# Side-chain swaps in a nanobody against a CENP-V/GFA domain protein

A loop proline, its ring offering a small nonpolar surface, sits at the heart of this site on a bacterial CENP-V/GFA domain-containing protein. The binder is a 114-residue nanobody. All structures and binding outcomes described here are computed, and none has been measured.

Target sequence: MTEPNVRTGGCLCGAVRFSVPLDALHFSACHCAMCRRWGGGPMLAVDATAPVTWQGEDAIGRYRSSERAERCFCKHCGTSLFYYSIKKGQTVLNLGAFDDQDDFTMESQIFIDEKPPGYSFANETPTLTAADVYALYAADPS

Starting nanobody: QVQLVESGGGLVQAGGSLRLSCAASGSIADIELLGWYRQAPGKQRELVAAIFKHGRPLYADSVKGRFTLSRDNAKNTVYLQMNSLKPEDTAVYYCNVFYKGRYWGQGTQVTVSS

Predicted structure:
């Protein structure tokens, strides 16, 4: 079997749906202040390693959260769906938007130095500071 | 507990090459994150290259295309091949791994003369 692992998801109301082939089923937890304000907690982020196929694209709302990024959601139900890096053209999907999340593994936690002290994930993962992330991803902030 | 020993540092002229090695006291096959940091005098330590257990190597923009991170699981060793070295690359280089906690080597000095 050589087919890519295609995963699907969408918003709460069904107006926005997606499918994406993924090479690996892992995510990172982003603790940066903007992710926490946008979603009410860390963003559980899945990098789209291939183009995402959308249905209901006209129902996608986009908020230009910085010069580099859009935070994108369903206009009808408010579901936070993805972060979009404008310069890289990179889509980063919320784990919670996928239909089946059980096969995904937390690979790392990023912006760990911005995490409020009141919570921690029980599983042990590698951590990267904001400086680490900026070093590795340069002009692609979370 | 993981012990890390770096080697391969030294003095080199700009444009030259060095290969850093980091020997680990145990298997590196299950290490979740392997990386190299560097710290220049008066600067904060910065990440220059890293690789997740099942991922491709990642590089800081300042070294991308010049540095290559690799590993040899049979020898429990991580390498950093540094080509086209610049005076700005002068720093103490540290091997770092994450395996049930974060572990650091003692560092190896790299000095690039102009």
């Amino acid at each position: 079997m050589t087919e890519p692992n295609v995963r699907t998801g969408g918003c709460l109301c069904g107006a926005v749906r997606f499918s994406v082939p993924l090479d690996a089923l892992h995510f990172s937890a982003c603790h940066c202040a903007m992710c926490r304000r946008w979603g009410g907690g860390p963003m559980l982020a899945v990098d789209a390693t291939a183009p995402v196929t959308w249905q209901g694209e006209d129902a996608i709302g986009r908020y230009r959260s910085s010069e580099r990024a859009e935070r994108c959601f369903c206009k009808h139900c408010g579901t936070s769906l993805f972060y979009y890096s404008i310069k890289k053209g990179q889509t980063v999907l919320n784990l919670g938007a996928f239909d089946d999340q059980d096969d995904f593994t937390m690979e790392s936690q990023i912006f760990i130095d911005e995490k409020p002290p009141g919570y921690s994930f029980a599983n042990e993962t590698p951590t990267l500071t904001a400086a680490d992330v900026y070093a590795l991803y340069a002009a692609d902030p979370s | 507990q993981v012990q890390l020993v770096e080697s391969g540092g030294g003095l080199v002229q700009a444009g030259g090459s060095l290969r850093l090695s980091c020997a680990a006291s145990g298997s590196i096959a299950d290490i979740e994150l392997l990386g190299w940091y560097r710290q220049a005098p008066g600067k904060q330590r910065e990440l220059v290259a890293a690789i997740f257990k099942h991922g491709r190597p990642l590089y800081a923009d300042s070294v991308k295309g010049r540095f290559t991170l690799s590993r040899d699981n049979a020898k429990n060793t991580v390498y950093l091949q540094m080509n086209s070295l610049k005076p700005e690359d002068t720093a103490v280089y540290y091997c770092n791994v994450f395996y049930k906690g974060r572990y650091w080597g003692q560092g190896t000095q790299v000095t690039v003369s102009s």

Numbering runs sequentially along each chain and follows no antibody scheme. The proline is target P126, met initially by nanobody E32, L33, F52 and F98. On a target helix, D132 hydrogen-bonds to framework Y37, while framework L47 rests against D132 and L136. Every swap is in the nanobody, and each candidate is built on and compared with the current lead, at first the starting design.

## 1. L33W/F52Y/L58W

L33 in CDR1 lies against target P126. In CDR2, F52 covers target E107, S108 and P126, and L58 meets target L136.

Together, these swaps are predicted to diminish binding sharply. No reliable binding mode emerges. Enlarging three contacting side chains may crowd the interface, but their effects cannot be separated.

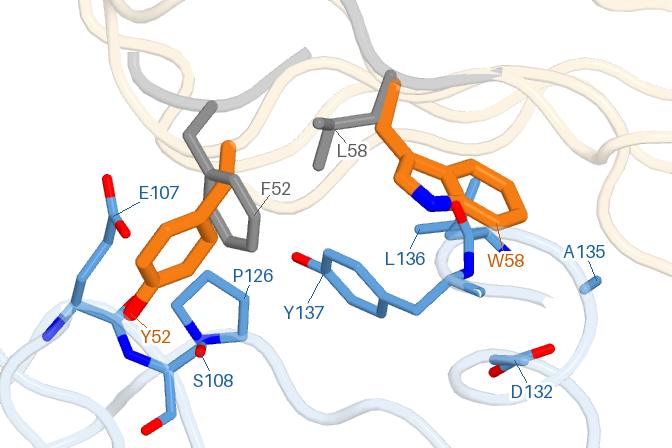
F52Y and L58W are overlaid on the earlier design's pose near target E107, P126 and L136, with old side chains gray, new ones orange and target residues blue. Dashes in these pictures mark polar contacts in a single prediction; only those that persist from model to model count as bonds in the text.

## 2. F52I

Here only F52 changes, the ring that spans target E107, S108 and P126.

The swap is predicted to diminish binding greatly. I52 reaches only E107, and a new backbone hydrogen bond between nanobody D61 and target A135 does not compensate. A branched aliphatic chain probably lacks the broad face needed to bridge both target loops.

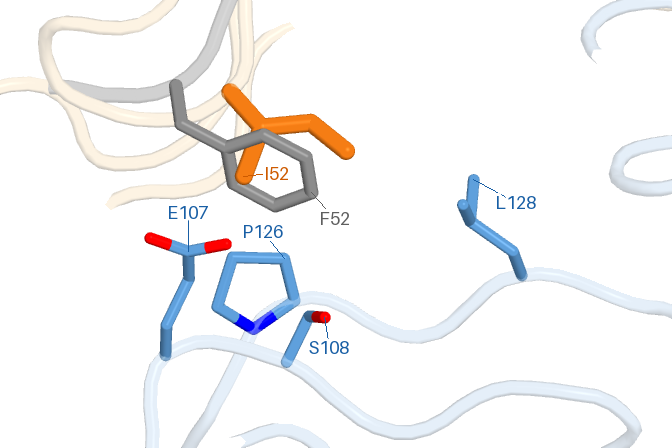
F52I is shown with target E107, S108, P126 and L128.

## 3. Y59L

Y59, in CDR2, only grazes target A135 and L136.

Leucine is predicted to boost binding, and this candidate becomes the current lead. L59 merely brushes L136, but nanobody H54 now packs against target H26 and E107 and hydrogen-bonds to E107. The benefit may therefore be indirect, through a shift in how CDR2 sits.

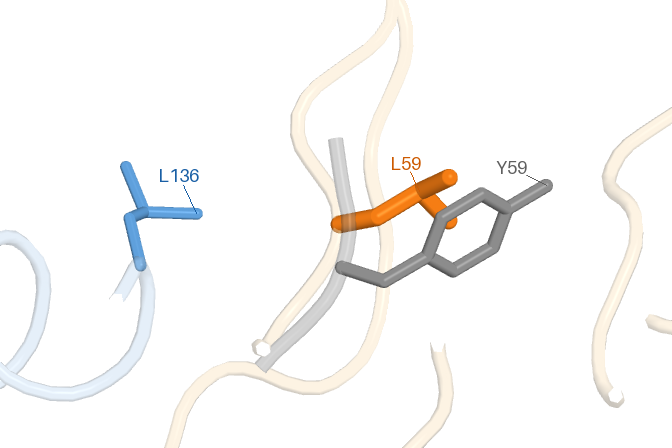
Y59L is shown with target L136.

## 4. R56I/L59F/F98L

R56 in CDR2 forms a salt bridge with target E107, L59 skims target L136, and F98 in CDR3 rests on target T125 and P126.

A steep drop in predicted binding follows, and the nanobody cannot be placed with confidence. Losing both a charge pair and an aromatic contact is a plausible cause, although no swap is tested alone.

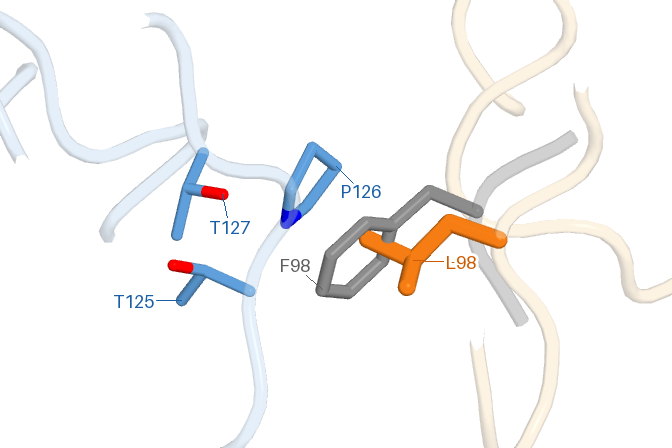
F98L is overlaid on the earlier design's pose beside target T125, P126 and T127.

## 5. R102Y

R102, in CDR3, hydrogen-bonds to the backbone of target T127.

Tyrosine here is predicted to diminish binding. Y102 keeps that bond, and nanobody F98 gains contact with target E124, but nanobody H54 loses its hold on target H26 and E107. The cost seems to arise across the interface from the swap itself.

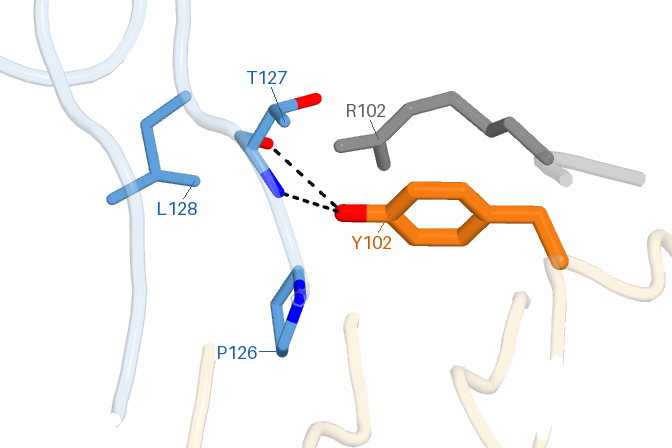
R102Y is shown with target P126, T127 and L128.

## 6. L33G

This swap removes the side chain of L33, which sits against target P126.

Predicted binding falls heavily, with no dependable placement of the nanobody. Glycine presumably leaves a gap beside the proline and may also loosen the end of CDR1.

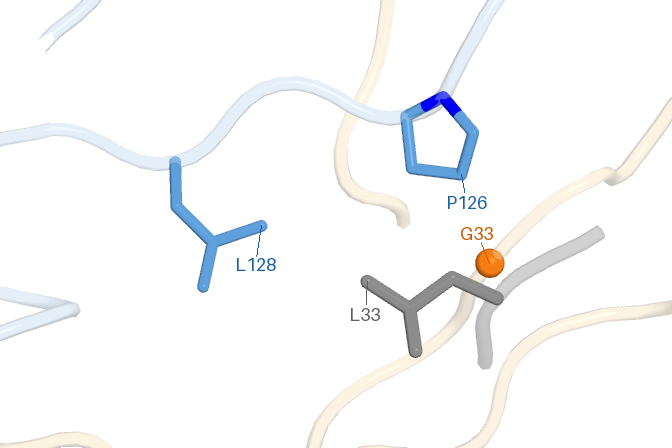
L33G is shown with target P126 and L128.

## 7. L33V/F98V

L33 and F98 both contact target P126, and F98 also meets T125.

The pair is predicted to diminish binding severely, leaving the docking uncertain. Valine preserves hydrophobic character but has less reach, so the surface around the proline may be underfilled.

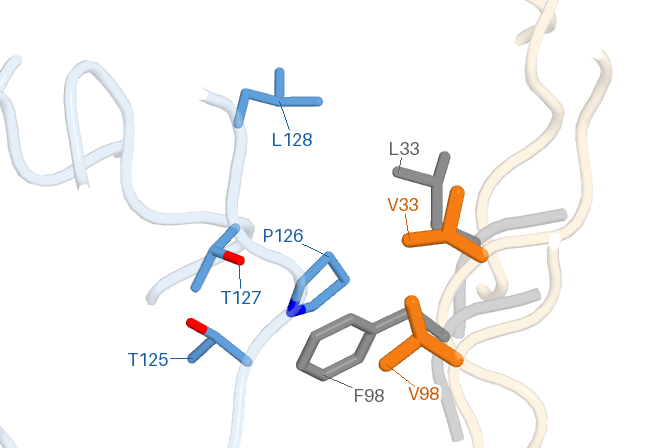
F98V and L33V are overlaid on the earlier design's pose near target T125, P126, T127 and L128.

## 8. F52H/R56Y/R102L

F52 lies across target E107, S108 and P126, R56 pairs with E107, and R102 bonds to the T127 backbone.

This candidate is predicted to bind far more weakly and has no well-defined binding mode. Histidine is smaller and more polar than phenylalanine, tyrosine cannot form a salt bridge, and leucine has no side-chain hydrogen-bond donor. Any of these could contribute.

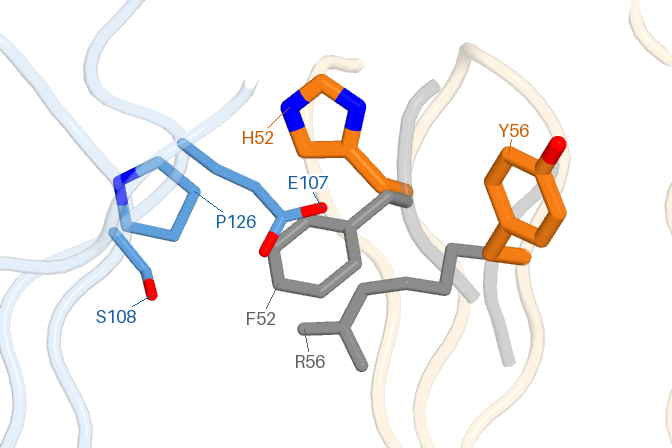
F52H and R56Y are overlaid on the earlier design's pose with target E107, S108 and P126.

## 9. F52M/F98P

F52 and F98 both touch target P126, with F52 extending to E107 and S108, and F98 to T125.

Replacing both rings is predicted to diminish binding drastically, and no convincing complex forms. Flexible methionine and compact proline probably cannot reproduce the flat surfaces, and proline may also distort the CDR3 backbone.

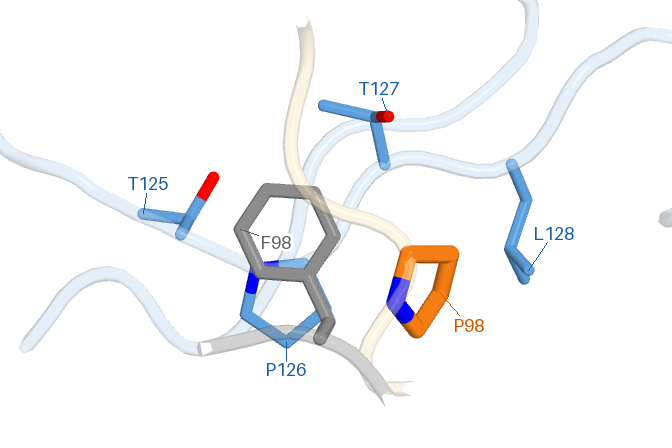
F98P is shown with target T125, P126, T127 and L128.

## 10. P57I/R102Y

P57 in CDR2 has no sustained contact with the target, while R102 bonds to the backbone of target T127.

The combination is predicted to boost binding, and both swaps enter the current lead. Y102 retains the bond, and I57 makes no lasting contact. Because R102Y alone is unfavorable in candidate 5, built on the same lead, the difference points to P57I. Removing the proline may let CDR2 settle better, though the contacts do not show how.

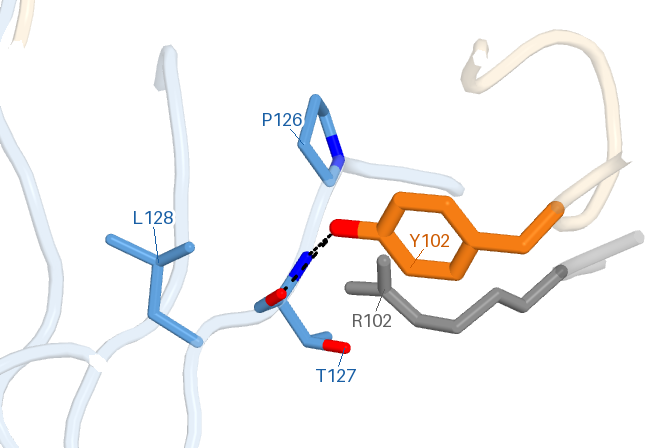
R102Y is shown beside target P126, T127 and L128.

## 11. R56H/F98L/Y102I

R56 pairs with target E107, F98 now covers target E124, T125 and P126, and Y102 bonds to the T127 backbone.

These swaps are predicted to diminish binding greatly, and the nanobody's position becomes unresolved. As in candidate 4, the arginine's charge and the phenylalanine's ring go together. Isoleucine also lacks a polar side chain for T127, and the individual costs remain unknown.

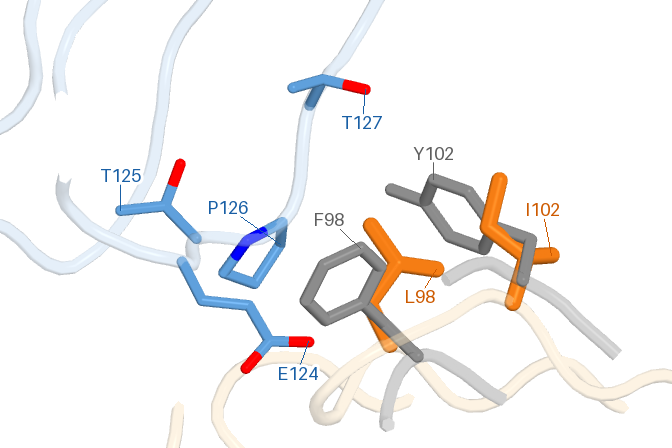
F98L and Y102I are shown with target E124, T125, P126 and T127.

## 12. H54S/Y99L

H54 in CDR2 rests on target H26 and hydrogen-bonds to E107. Y99 in CDR3 makes no persistent target contact.

Predicted binding is essentially unchanged, and the current lead stays. S54 keeps the E107 bond without the H26 contact, and L99 does not engage the target. The hydrogen bond may thus matter more than the histidine ring, unless the two swaps offset each other.

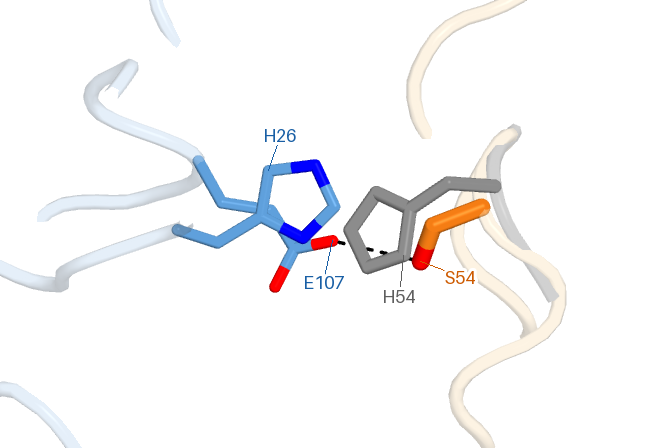
H54S is shown with target H26 and E107.

## 13. I31F/E32D/Y102R

In CDR1, I31 has no regular target contact and E32 leans on target P126. Y102 bonds to the backbone of target T127.

This set is predicted to boost binding and is carried forward as the current lead. D32 still meets P126, the restored R102 bonds to T127, and F31 remains without a steady partner. These contacts do not explain the gain. The return to arginine agrees with candidate 5, but no single swap can be credited.

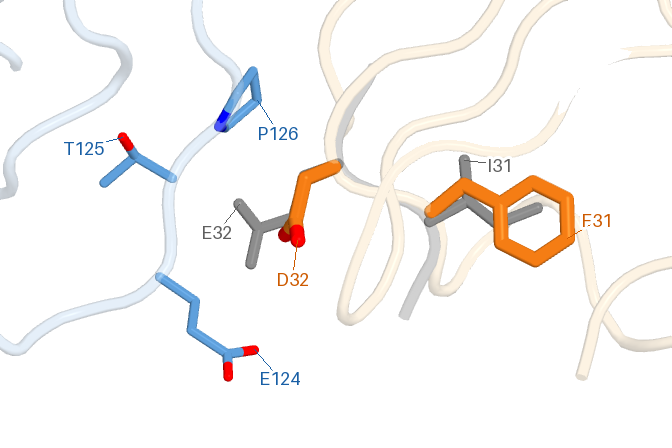
E32D and I31F are shown with target E124, T125 and P126.

## 14. L58P/K100R

L58 sits against target L136, and K100 in CDR3 makes only glancing contact with target E124.

The two swaps are predicted to diminish binding substantially. P58 still touches L136 and R100 now packs against E124, so no obvious contact is missing. Proline may strain the backbone or cover L136 less well, although a cost from K100R cannot be excluded.

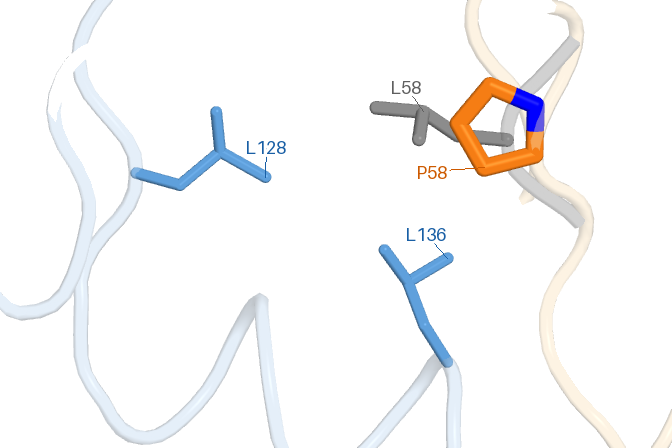
L58P is shown with target L128 and L136.

## 15. R56N

R56 supplies the salt bridge to target E107.

Asparagine is predicted to diminish binding. N56 hydrogen-bonds to E107, but the charge pairing is gone, and nanobody H54 loses both its bond and its packing with that glutamate. The long, cationic arginine likely helps organize this patch as well as complementing its charge.

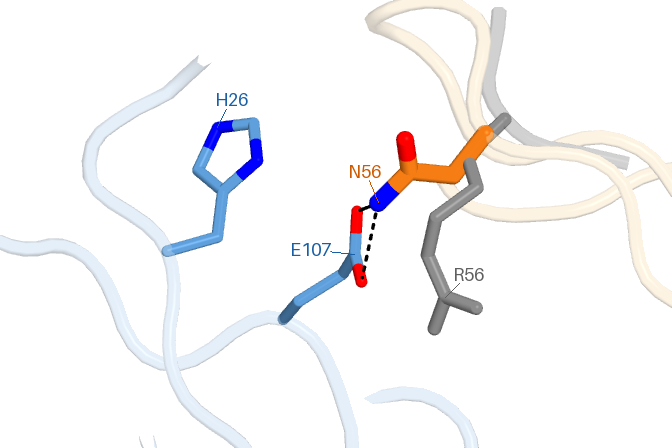
R56N is shown with target H26 and E107.

## 16. L58Q

L58 makes a leucine-to-leucine contact with L136 on the target helix.

With glutamine, predicted binding drops steeply. Q58 keeps contact with L136 and even adds a hydrogen bond to target Y137. That bond probably fails to repay the cost of placing a polar amide against a hydrophobic surface.

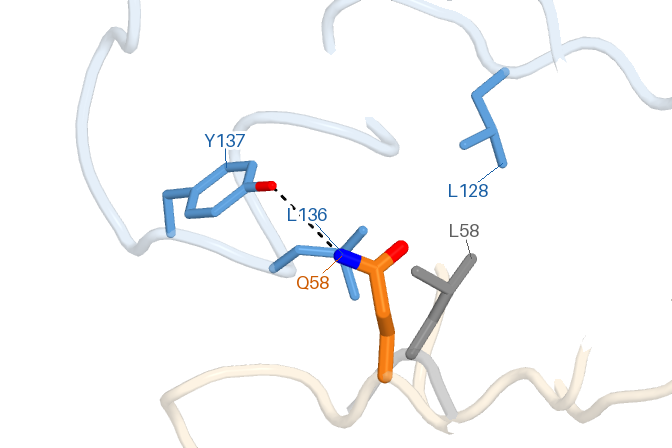
L58Q is shown with target L128, L136 and Y137.

## The final design and what the target favors

The best design overall is candidate 13, which carries I31F/E32D/P57I/Y59L relative to the start. It is predicted to bind far more strongly than the starting nanobody, and its interface is modelled with confidence.

Final nanobody: QVQLVESGGGLVQAGGSLRLSCAASGSIADFDLLGWYRQAPGKQRELVAAIFKHGRILLADSVKGRFTLSRDNAKNTVYLQMNSLKPEDTAVYYCNVFYKGRYWGQGTQVTVSS

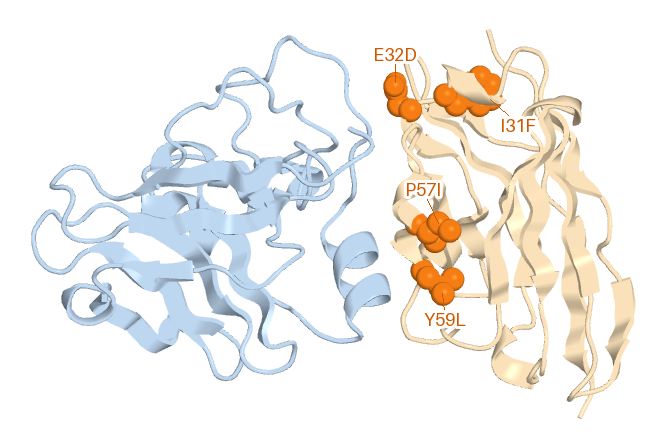
The whole final complex shows the target in pale blue, the nanobody in pale orange and the side chains that differ from the start as orange spheres.

Around target P126, the predictions favor close nonpolar packing from nanobody L33, F52 and F98, with D32 alongside. Single swaps support leucine at 33 and phenylalanine at 52. The case for F98 is less direct, since it changes only alongside other residues.

At target E107, they favor a positive charge at nanobody position 56 and a hydrogen-bonding partner at 54, where histidine or serine appears to serve. The T127 backbone takes a bond from either arginine or tyrosine at 102, with arginine preferred in the only direct comparison.

On the helix, target L136 is best matched by leucine at nanobody position 58. Framework Y37 and L47 meet target D132, while A60 and D61 meet A135, and D61 also touches A138. These framework positions are untested.

The predictions argue against shrinking the side chains around P126, removing the charge at 56, or making 58 polar, even for an extra hydrogen bond. The predicted gains come with changes at the margins of the interface, such as leucine at 59 and isoleucine at 57, that leave its central contacts intact.